# Lecture notes: a helical minibinder against an Spx/MgsR family protein

The target is an Spx/MgsR family RNA polymerase-binding regulatory protein from a Tissierellia bacterium, and the sequence shown may be only one of its domains. The binder is a 92-residue minibinder built from helices. Structures and outcomes alike were computed with a structure prediction model, and nothing here was measured.

Target sequence: MTRLFCIDRCTTCQAAKKDLKERGVAYDSIDLKTDPPTKEELTRWIKQHPRGIAAFFNTSGILYRELDMKTKRKELSEEELVELLSSEGMLVKRPILEYQGEVIVGYKKEMYEDFFDAK

Starting binder sequence: MSAAEEALREAAKREAAREFVRAARERLRRLRREGVRIDEDEFEEFLDDQFDIAYFKYRRMVRRLGLPPDYDKMIRYLGRAMERILERVRRR

Computed backbone of the complex, before any changes:
Amino acid sequence: MTRLFCIDRCTTCQAAKKDLKERGVAYDSIDLKTDPPTKEELTRWIKQHPRGIAAFFNTSGILYRELDMKTKRKELSEEELVELLSSEGMLVKRPILEYQGEVIVGYKKEMYEDFFDAK
Amino acid sequence: MSAAEEALREAAKREAAREFVRAARERLRRLRREGVRIDEDEFEEFLDDQFDIAYFKYRRMVRRLGLPPDYDKMIRYLGRAMERILERVRRR
């Protein structure tokens, strides 16, 4: 099933929703704050994403900077980082689209165009 | 896979990466022209977006040729390009 992980009042998430609606792609919207991805979901996504775990951090986010995640990513194991992402949805980059078993992170119109055209 | 098919796949890799490098260099030139100190975290986030755009463009081009993408080769190629650009940003 298609799932879109978002937060409320996120302009980038609204752009992704509009794009999916224009394509006629139905999806379940999941609130990252209350329902961050599970460790199992993150582990699966990390294996397939070309940038691995780096793709899933909201690196320009306030919490990312406050926790000094740039340093922690060098010091902590992948398992520890997955635990943080699964427990703190505000650390997770949004939106995340899971479509037919694949994952795309962030929103740019060109990324969605190339992603769906390759399908 | 024939040598001709590998050459087409290699050309697709280079074309997708060319757009990545062009976008990155253009952004860097604009920031330097403005005279503002570059925020490395924000620039890296921009590069991450451009990386993903180039990666999916490569996949699209190669699949349209009827060929299997060489994801490992594309990822390494983009990674090296990104590394070089980030080093230029860090040296100031």

The starting design had no predicted placement on the target that could be trusted. Its contacts therefore cannot be described, and we cannot say which residues were doing useful work. What can be read from the sequence is its character: many arginines and glutamates, with a run of acidic and aromatic residues in the middle, where helix 2 lies. In each round below, one or two mutations were made in the parent, meaning the best design so far. Try to guess each result before reading on.

## Round 1: D48Q

Position 48 is on helix 2 of the binder. The mutation replaced a negatively charged aspartate with glutamine, which is neutral, polar and slightly longer. With no reliable pose for the parent, the old contacts of Asp48 were unknown.

Flagging D48Q: probably much tighter than the parent, by prediction. It became the new parent. A confident pose now appeared, in which the binder's Gln48 hydrogen-bonded to the target's Arg51 and packed against it. Glutamine's polar end suits such a partner, but without a starting pose to compare, the size of the gain remains unexplained.

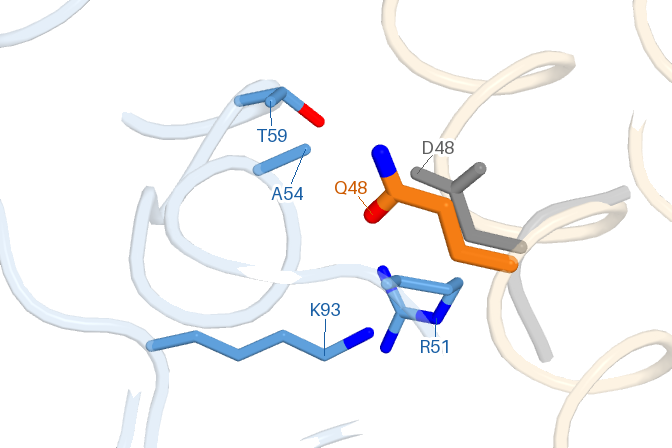
Close-up of D48Q, with target residues Arg51, Ala54, Thr59 and Lys93 drawn; the old side chain is gray, the new one orange and the target's residues blue. The close-ups each come from a single predicted structure, whose polar contacts are dashed; a bond that most other predictions lack is treated as absent in the text.

## Round 2: E45G

In the parent, the binder's Glu45, on helix 2, hydrogen-bonded to the target's Ser60. Glycine has no side chain with which to do this.

With the parent as the baseline, E45G was predicted to lower affinity for the target, and the parent stayed. Gly45 was left with only marginal contact with Thr59 and Lys93. Nearby, the binder's Glu42 came to pack on Ser60, while Asp52 lost its packing on Met111. The likely reason is the loss of a polar side chain at position 45.

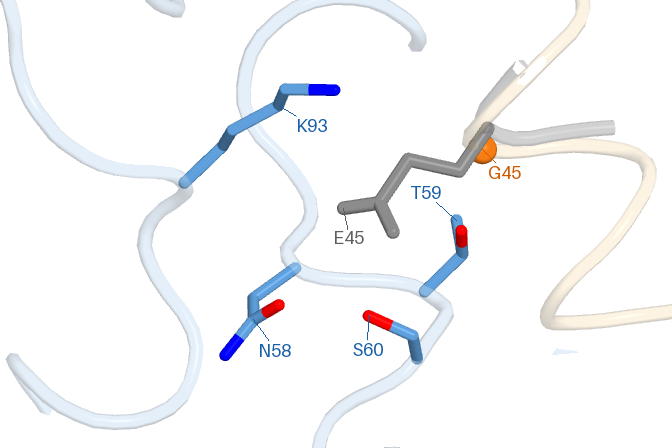
Close-up of E45G, with target residues Asn58, Thr59, Ser60 and Lys93 drawn.

## Round 3: D52E/R60N

Both mutations were on helix 2. Asp52 formed a salt bridge with the target's Arg51 and packed on Met111; Arg60 packed on the target's Asp114 and Asp117. One mutation lengthened an acid, and the other swapped a long positive side chain for a short neutral one.

In the D52E/R60N variant, the bond with the target was predicted to be much weaker than in the parent, which was kept. No trustworthy pose remained, so there were no new contacts to read. The two mutations came together, and this round cannot say which did the harm.

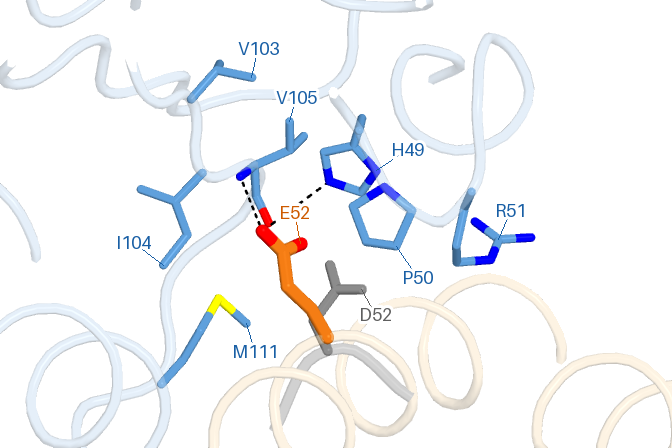
Close-up of D52E from the D52E/R60N pair, with target residues His49, Pro50, Arg51, Val103, Ile104, Val105 and Met111 drawn.

## Round 4: I53L

The binder's Ile53, on helix 2, packed on the target's Lys108, Glu110 and Met111. Leucine is the same size but branches further along the side chain.

Flagging I53L: probably looser than the parent, according to the model. The parent stayed. Leu53 kept Glu110 and Met111 but lost Lys108, and Asp52 lost its packing on Met111. The changed shape probably fitted this spot less well.

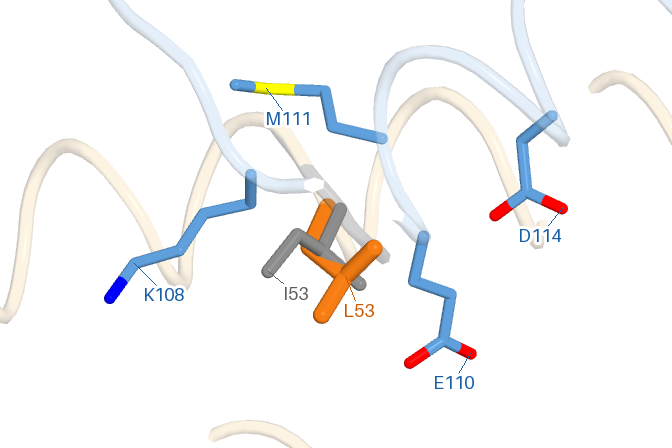
Close-up of I53L, with target residues Lys108, Glu110, Met111 and Asp114 drawn.

## Round 5: E45D/R60A

Two helix 2 positions came up again. Glu45 hydrogen-bonded to the target's Ser60, and Arg60 packed on Asp114 and Asp117. This time the acid was shortened and the arginine cut back to alanine.

With the parent as the baseline, E45D/R60A was predicted to raise affinity for the target, and the double mutant became the new parent. Asp45 formed a salt bridge with the target's Lys93, and Ala60 still packed on Asp114. Asp52 and Ile53 both lost their packing on Met111. The new pairing of opposite charges may have helped, but the gain belongs to the pair, not to either mutation alone.

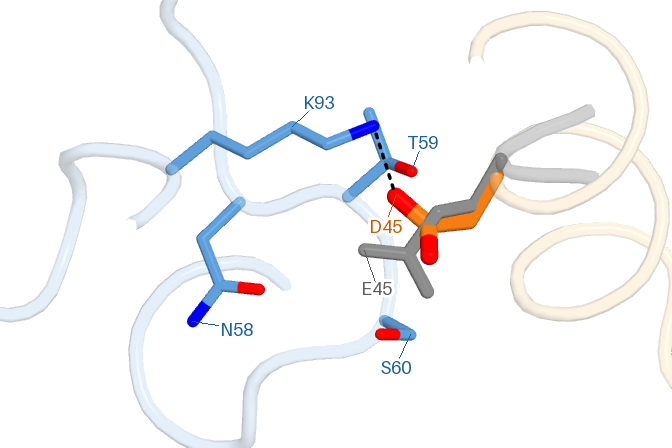
Close-up of E45D from the E45D/R60A pair, with target residues Asn58, Thr59, Ser60 and Lys93 drawn.

## Round 6: D52N

Asp52 formed a salt bridge with the target's Arg51. Asparagine is nearly the same size but carries no charge.

In the D52N variant, the bond with the target was predicted to be much weaker than in the parent, which was retained. The side chain of Asn52 hydrogen-bonded to the backbone of Val105 and packed on Met111. Around it, the binder's Glu44 gained a salt bridge with Arg73, Asp45 packed on Ser60, Gln48 exchanged its bond to Arg51 for one to the backbone of Ala54, and Ile53 lost Glu110. The new contacts evidently did not compensate, and the missing negative charge opposite Arg51 is the likely reason.

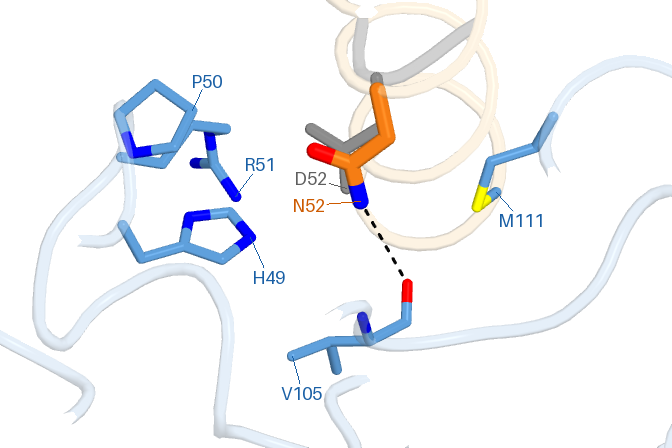
Close-up of D52N, with target residues His49, Pro50, Arg51, Val105 and Met111 drawn.

## Round 7: R59H

The binder's Arg59, on helix 2, formed a salt bridge with the target's Glu102 and packed on Phe115. Histidine is shorter and usually mostly uncharged at neutral pH.

Flagging R59H: probably far looser than the parent, as modelled. The mutation was dropped. His59 only grazed Ala118, though the binder's Arg63 gained a hydrogen bond to that residue's backbone. Losing the long, positive side chain opposite Glu102 probably cost the most.

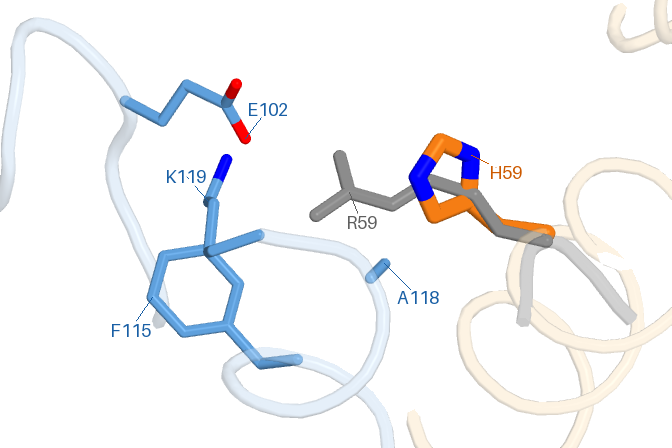
Close-up of R59H, with target residues Glu102, Phe115, Ala118 and Lys119 drawn.

## Round 8: K57Y

Lys57, on helix 2, made only slight contact with the target's Glu110 and Asp114. Tyrosine traded its charge for a bulky aromatic ring.

With the parent as the baseline, K57Y was predicted to keep affinity for the target about level, so the parent was not replaced. Tyr57 made slight contact with Asp114 alone. A side chain so little involved probably has little influence.

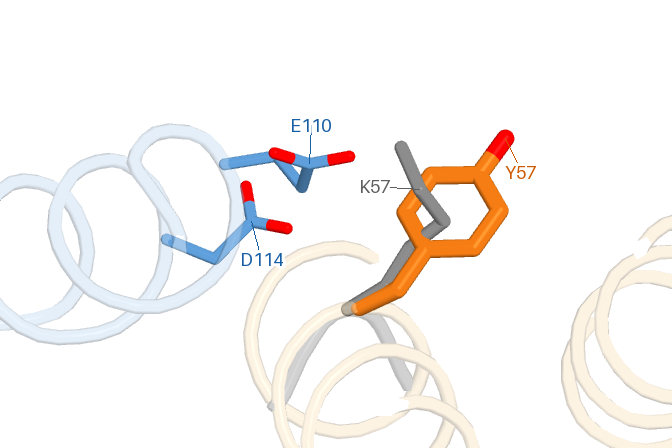
Close-up of K57Y, with target residues Glu110 and Asp114 drawn.

## Round 9: I53V

Ile53 now packed on the target's Lys108 and Glu110. Valine keeps the branch next to the backbone but is one carbon smaller.

In the I53V variant, the bond with the target was predicted to be stronger than in the parent, and the variant took its place. Val53 packed on the same two residues, so the contacts do not explain the gain. A slightly smaller side chain may simply have fitted better.

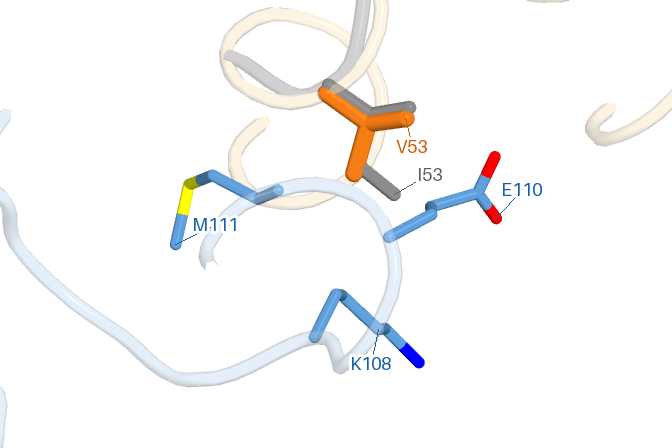
Close-up of I53V, with target residues Lys108, Glu110 and Met111 drawn.

## Round 10: V53L

Val53 packed on the target's Lys108 and Glu110. Leucine was now tried in place of valine.

Flagging V53L: probably far looser than the parent, by prediction. Valine was kept. Leu53 packed on Glu110 and Met111 and lost Lys108, as leucine had done here before. Its extra length and different branching were probably a poor match.

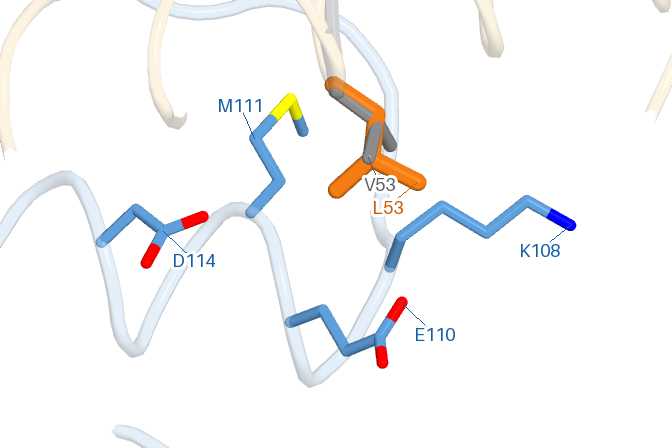
Close-up of V53L, with target residues Lys108, Glu110, Met111 and Asp114 drawn.

## Round 11: D52E/I75L

Asp52 held its salt bridge with the target's Arg51, while Ile75, on helix 3, packed on Pro50. The mutations lengthened the acid and moved the branch of the hydrophobic residue.

With the parent as the baseline, D52E/I75L was predicted to lower affinity for the target greatly, and the parent stood. Glu52 hydrogen-bonded to His49 and packed on His49 and Met111, without the salt bridge to Arg51. Leu75 packed on Pro50 and Arg51. Asp45 gained a hydrogen bond from its backbone to Thr59 and packed on Ser60, and Arg59 packed on Phe115. The lost charge pairing is a plausible cause, but the pair leaves the blame unassigned.

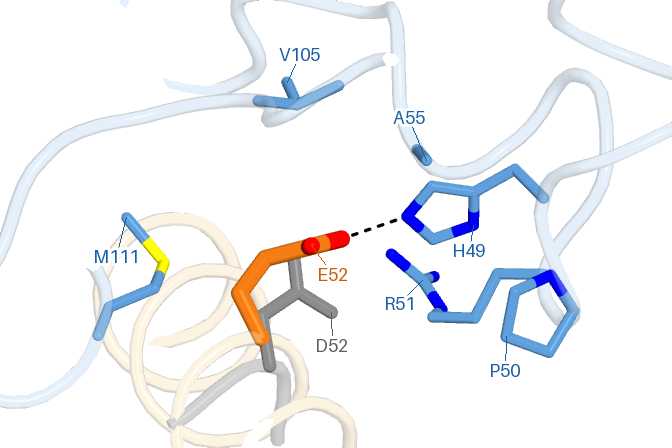
Close-up of D52E from the D52E/I75L pair, with target residues His49, Pro50, Arg51, Ala55, Val105 and Met111 drawn.

## Round 12: A60V

Ala60 packed on the target's Asp114. Valine added a little hydrophobic bulk.

In the A60V variant, the bond with the target was predicted to be much weaker than in the parent, which was kept. Val60 still packed on Asp114, and the binder's Arg63 even gained packing on Ala118 and a hydrogen bond to its backbone. The contacts do not account for the loss; crowding by the added bulk is one possibility.

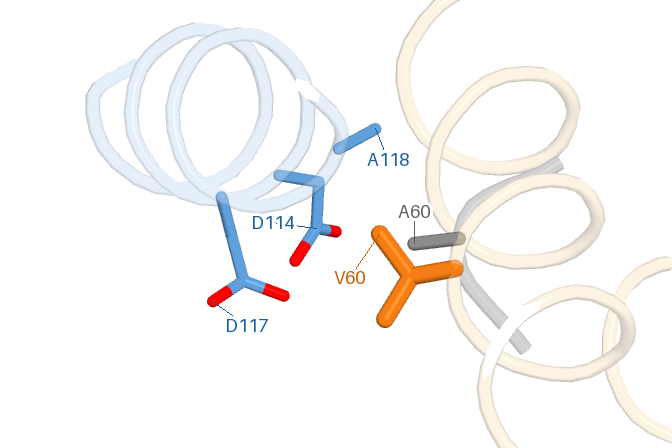
Close-up of A60V, with target residues Asp114, Asp117 and Ala118 drawn.

## Round 13: Y55F

Tyr55, on helix 2, packed on the target's Pro50. Phenylalanine keeps the ring and drops the hydroxyl.

Flagging Y55F: probably indistinguishable from the parent, as computed. The parent was left unchanged. Phe55 packed on Pro50 just as before, suggesting that the ring matters more here than the hydroxyl.

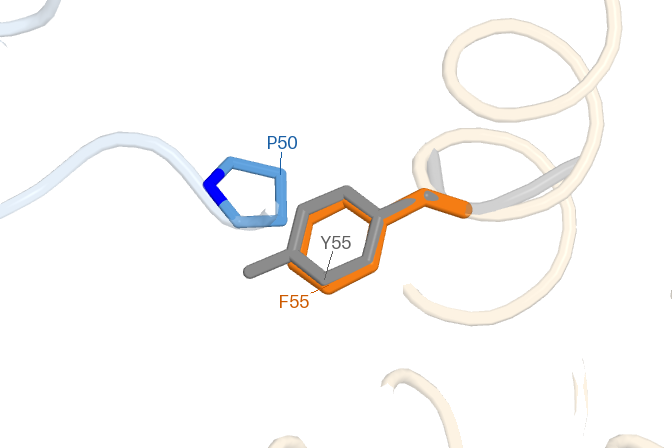
Close-up of Y55F, with target residue Pro50 drawn.

## Round 14: D49W

Asp49, on helix 2, formed a salt bridge with the target's Lys93 and packed on Lys108. Tryptophan exchanged a small acid for the largest aromatic side chain.

With the parent as the baseline, D49W was predicted to lower affinity for the target greatly, and it was not carried forward. Trp49 packed on Val105, Gly106, Tyr107, Lys108 and Met111, and Asp45 hydrogen-bonded to Thr59. But the salt bridges from Asp45 to Lys93 and from Asp39 to Arg65 disappeared, as did Val53's packing on Glu110. More packing probably could not repay the lost charge pairing.

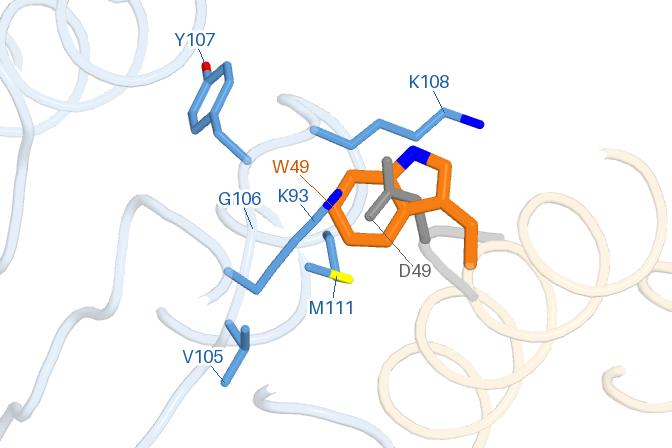
Close-up of D49W, with target residues Lys93, Val105, Gly106, Tyr107, Lys108 and Met111 drawn.

## Round 15: Q50F

The binder's Gln50, on helix 2, only brushed the target's Lys108. Phenylalanine made the position large and hydrophobic.

In the Q50F variant, the bond with the target was predicted to be much weaker than in the parent, which held its place. The whole pose shifted, and Phe50 had no steady contact. The binder's Lys13 and Arg14 reached the backbones of the target's Gln48 and Ile46, and Lys13 packed on Pro50, but the salt bridges of Asp39 and Asp41 with Arg65 and of Asp45 with Lys93 were lost. A bulky hydrophobic residue was probably out of place here.

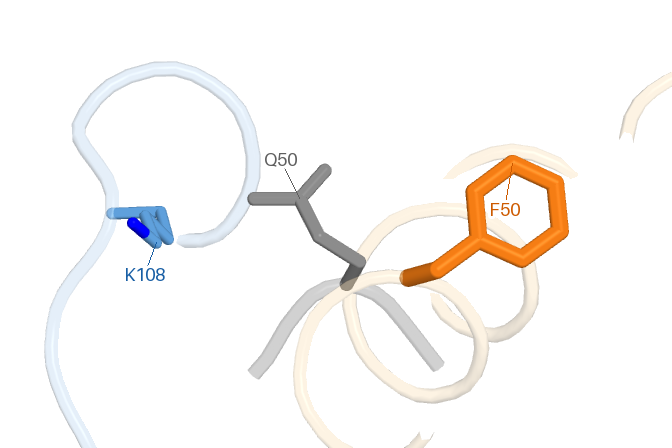
Close-up of Q50F, with target residue Lys108 drawn.

## Round 16: D52E

Asp52 again started from its salt bridge with the target's Arg51. Here the longer acid was tested by itself.

Flagging D52E: probably far looser than the parent, according to the model. Aspartate stayed. Glu52 hydrogen-bonded to His49 and packed on Met111, without the salt bridge to Arg51. Asp45 made a backbone hydrogen bond to Thr59 and packed on Ser60, and Gln48 bonded to the backbone of Ala54. With charge unchanged, the extra length is the likely fault. This mutation alone was enough for a large predicted loss, though that does not clear its earlier partners.

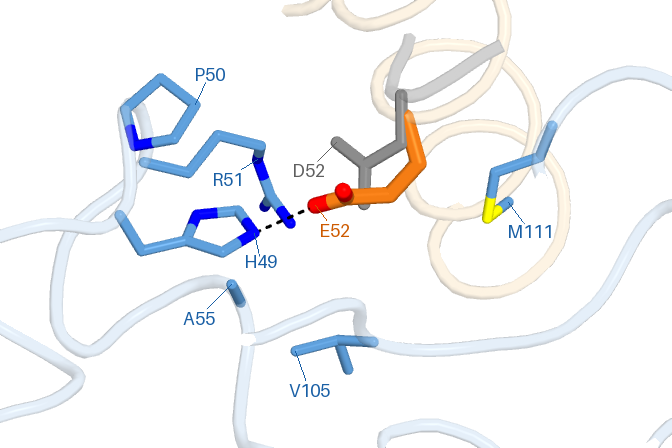
Close-up of D52E, with target residues His49, Pro50, Arg51, Ala55, Val105 and Met111 drawn.

## The best design and what this target wants

The best design was the parent that emerged from I53V. It carries D48Q, E45D, R60A and I53V, and was predicted to bind far better than the start.

Final binder sequence: MSAAEEALREAAKREAAREFVRAARERLRRLRREGVRIDEDEFEDFLQDQFDVAYFKYRAMVRRLGLPPDYDKMIRYLGRAMERILERVRRR

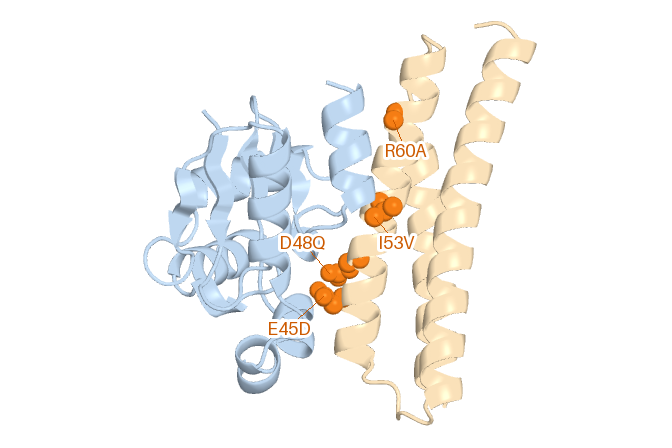
The whole final complex, with the target in pale blue, the binder in pale orange and the side chains that differ from the start shown as orange spheres.

The predictions favor a binder whose helix 2 presents short acids to a basic patch on the target. Asp52 faces Arg51, and neither a neutral side chain nor a longer acid replaced it. Asp49 and Asp45 face Lys93: tryptophan at 49 did badly, and glycine at 45 was worse than glutamate, while aspartate at 45 was favored only alongside R60A. Asp39 and Asp41 pair with Arg65, and Asp41 also with Lys70; neither was mutated, so their value is inferred from contacts alone. Gln48 suits Arg51, though its large benefit is not fully explained.

One position calls for the opposite charge: Arg59, facing Glu102, where histidine failed. Between these charges, the surface favors compact packing. Position 53 prefers valine to isoleucine, and leucine did worse than either parent residue. Position 60 favors alanine over valine, while its advantage over arginine was seen only together with E45D. An aromatic ring at 55 suits Pro50, with or without a hydroxyl. Phe56 packs on Ile104, Met111 and Phe115, and Phe51 on Arg51, but neither was tested. Ile75 packs on Pro50, and its replacement by leucine was never isolated.

Avoid, then, removing or lengthening the acid at 52, adding bulk at 53 or 60, and placing large aromatics at 49 or 50. Position 57, at the margin, tolerated tyrosine. The wider lesson is that a new contact is not automatically a gain: several variants made fresh contacts and were still predicted to bind much more weakly.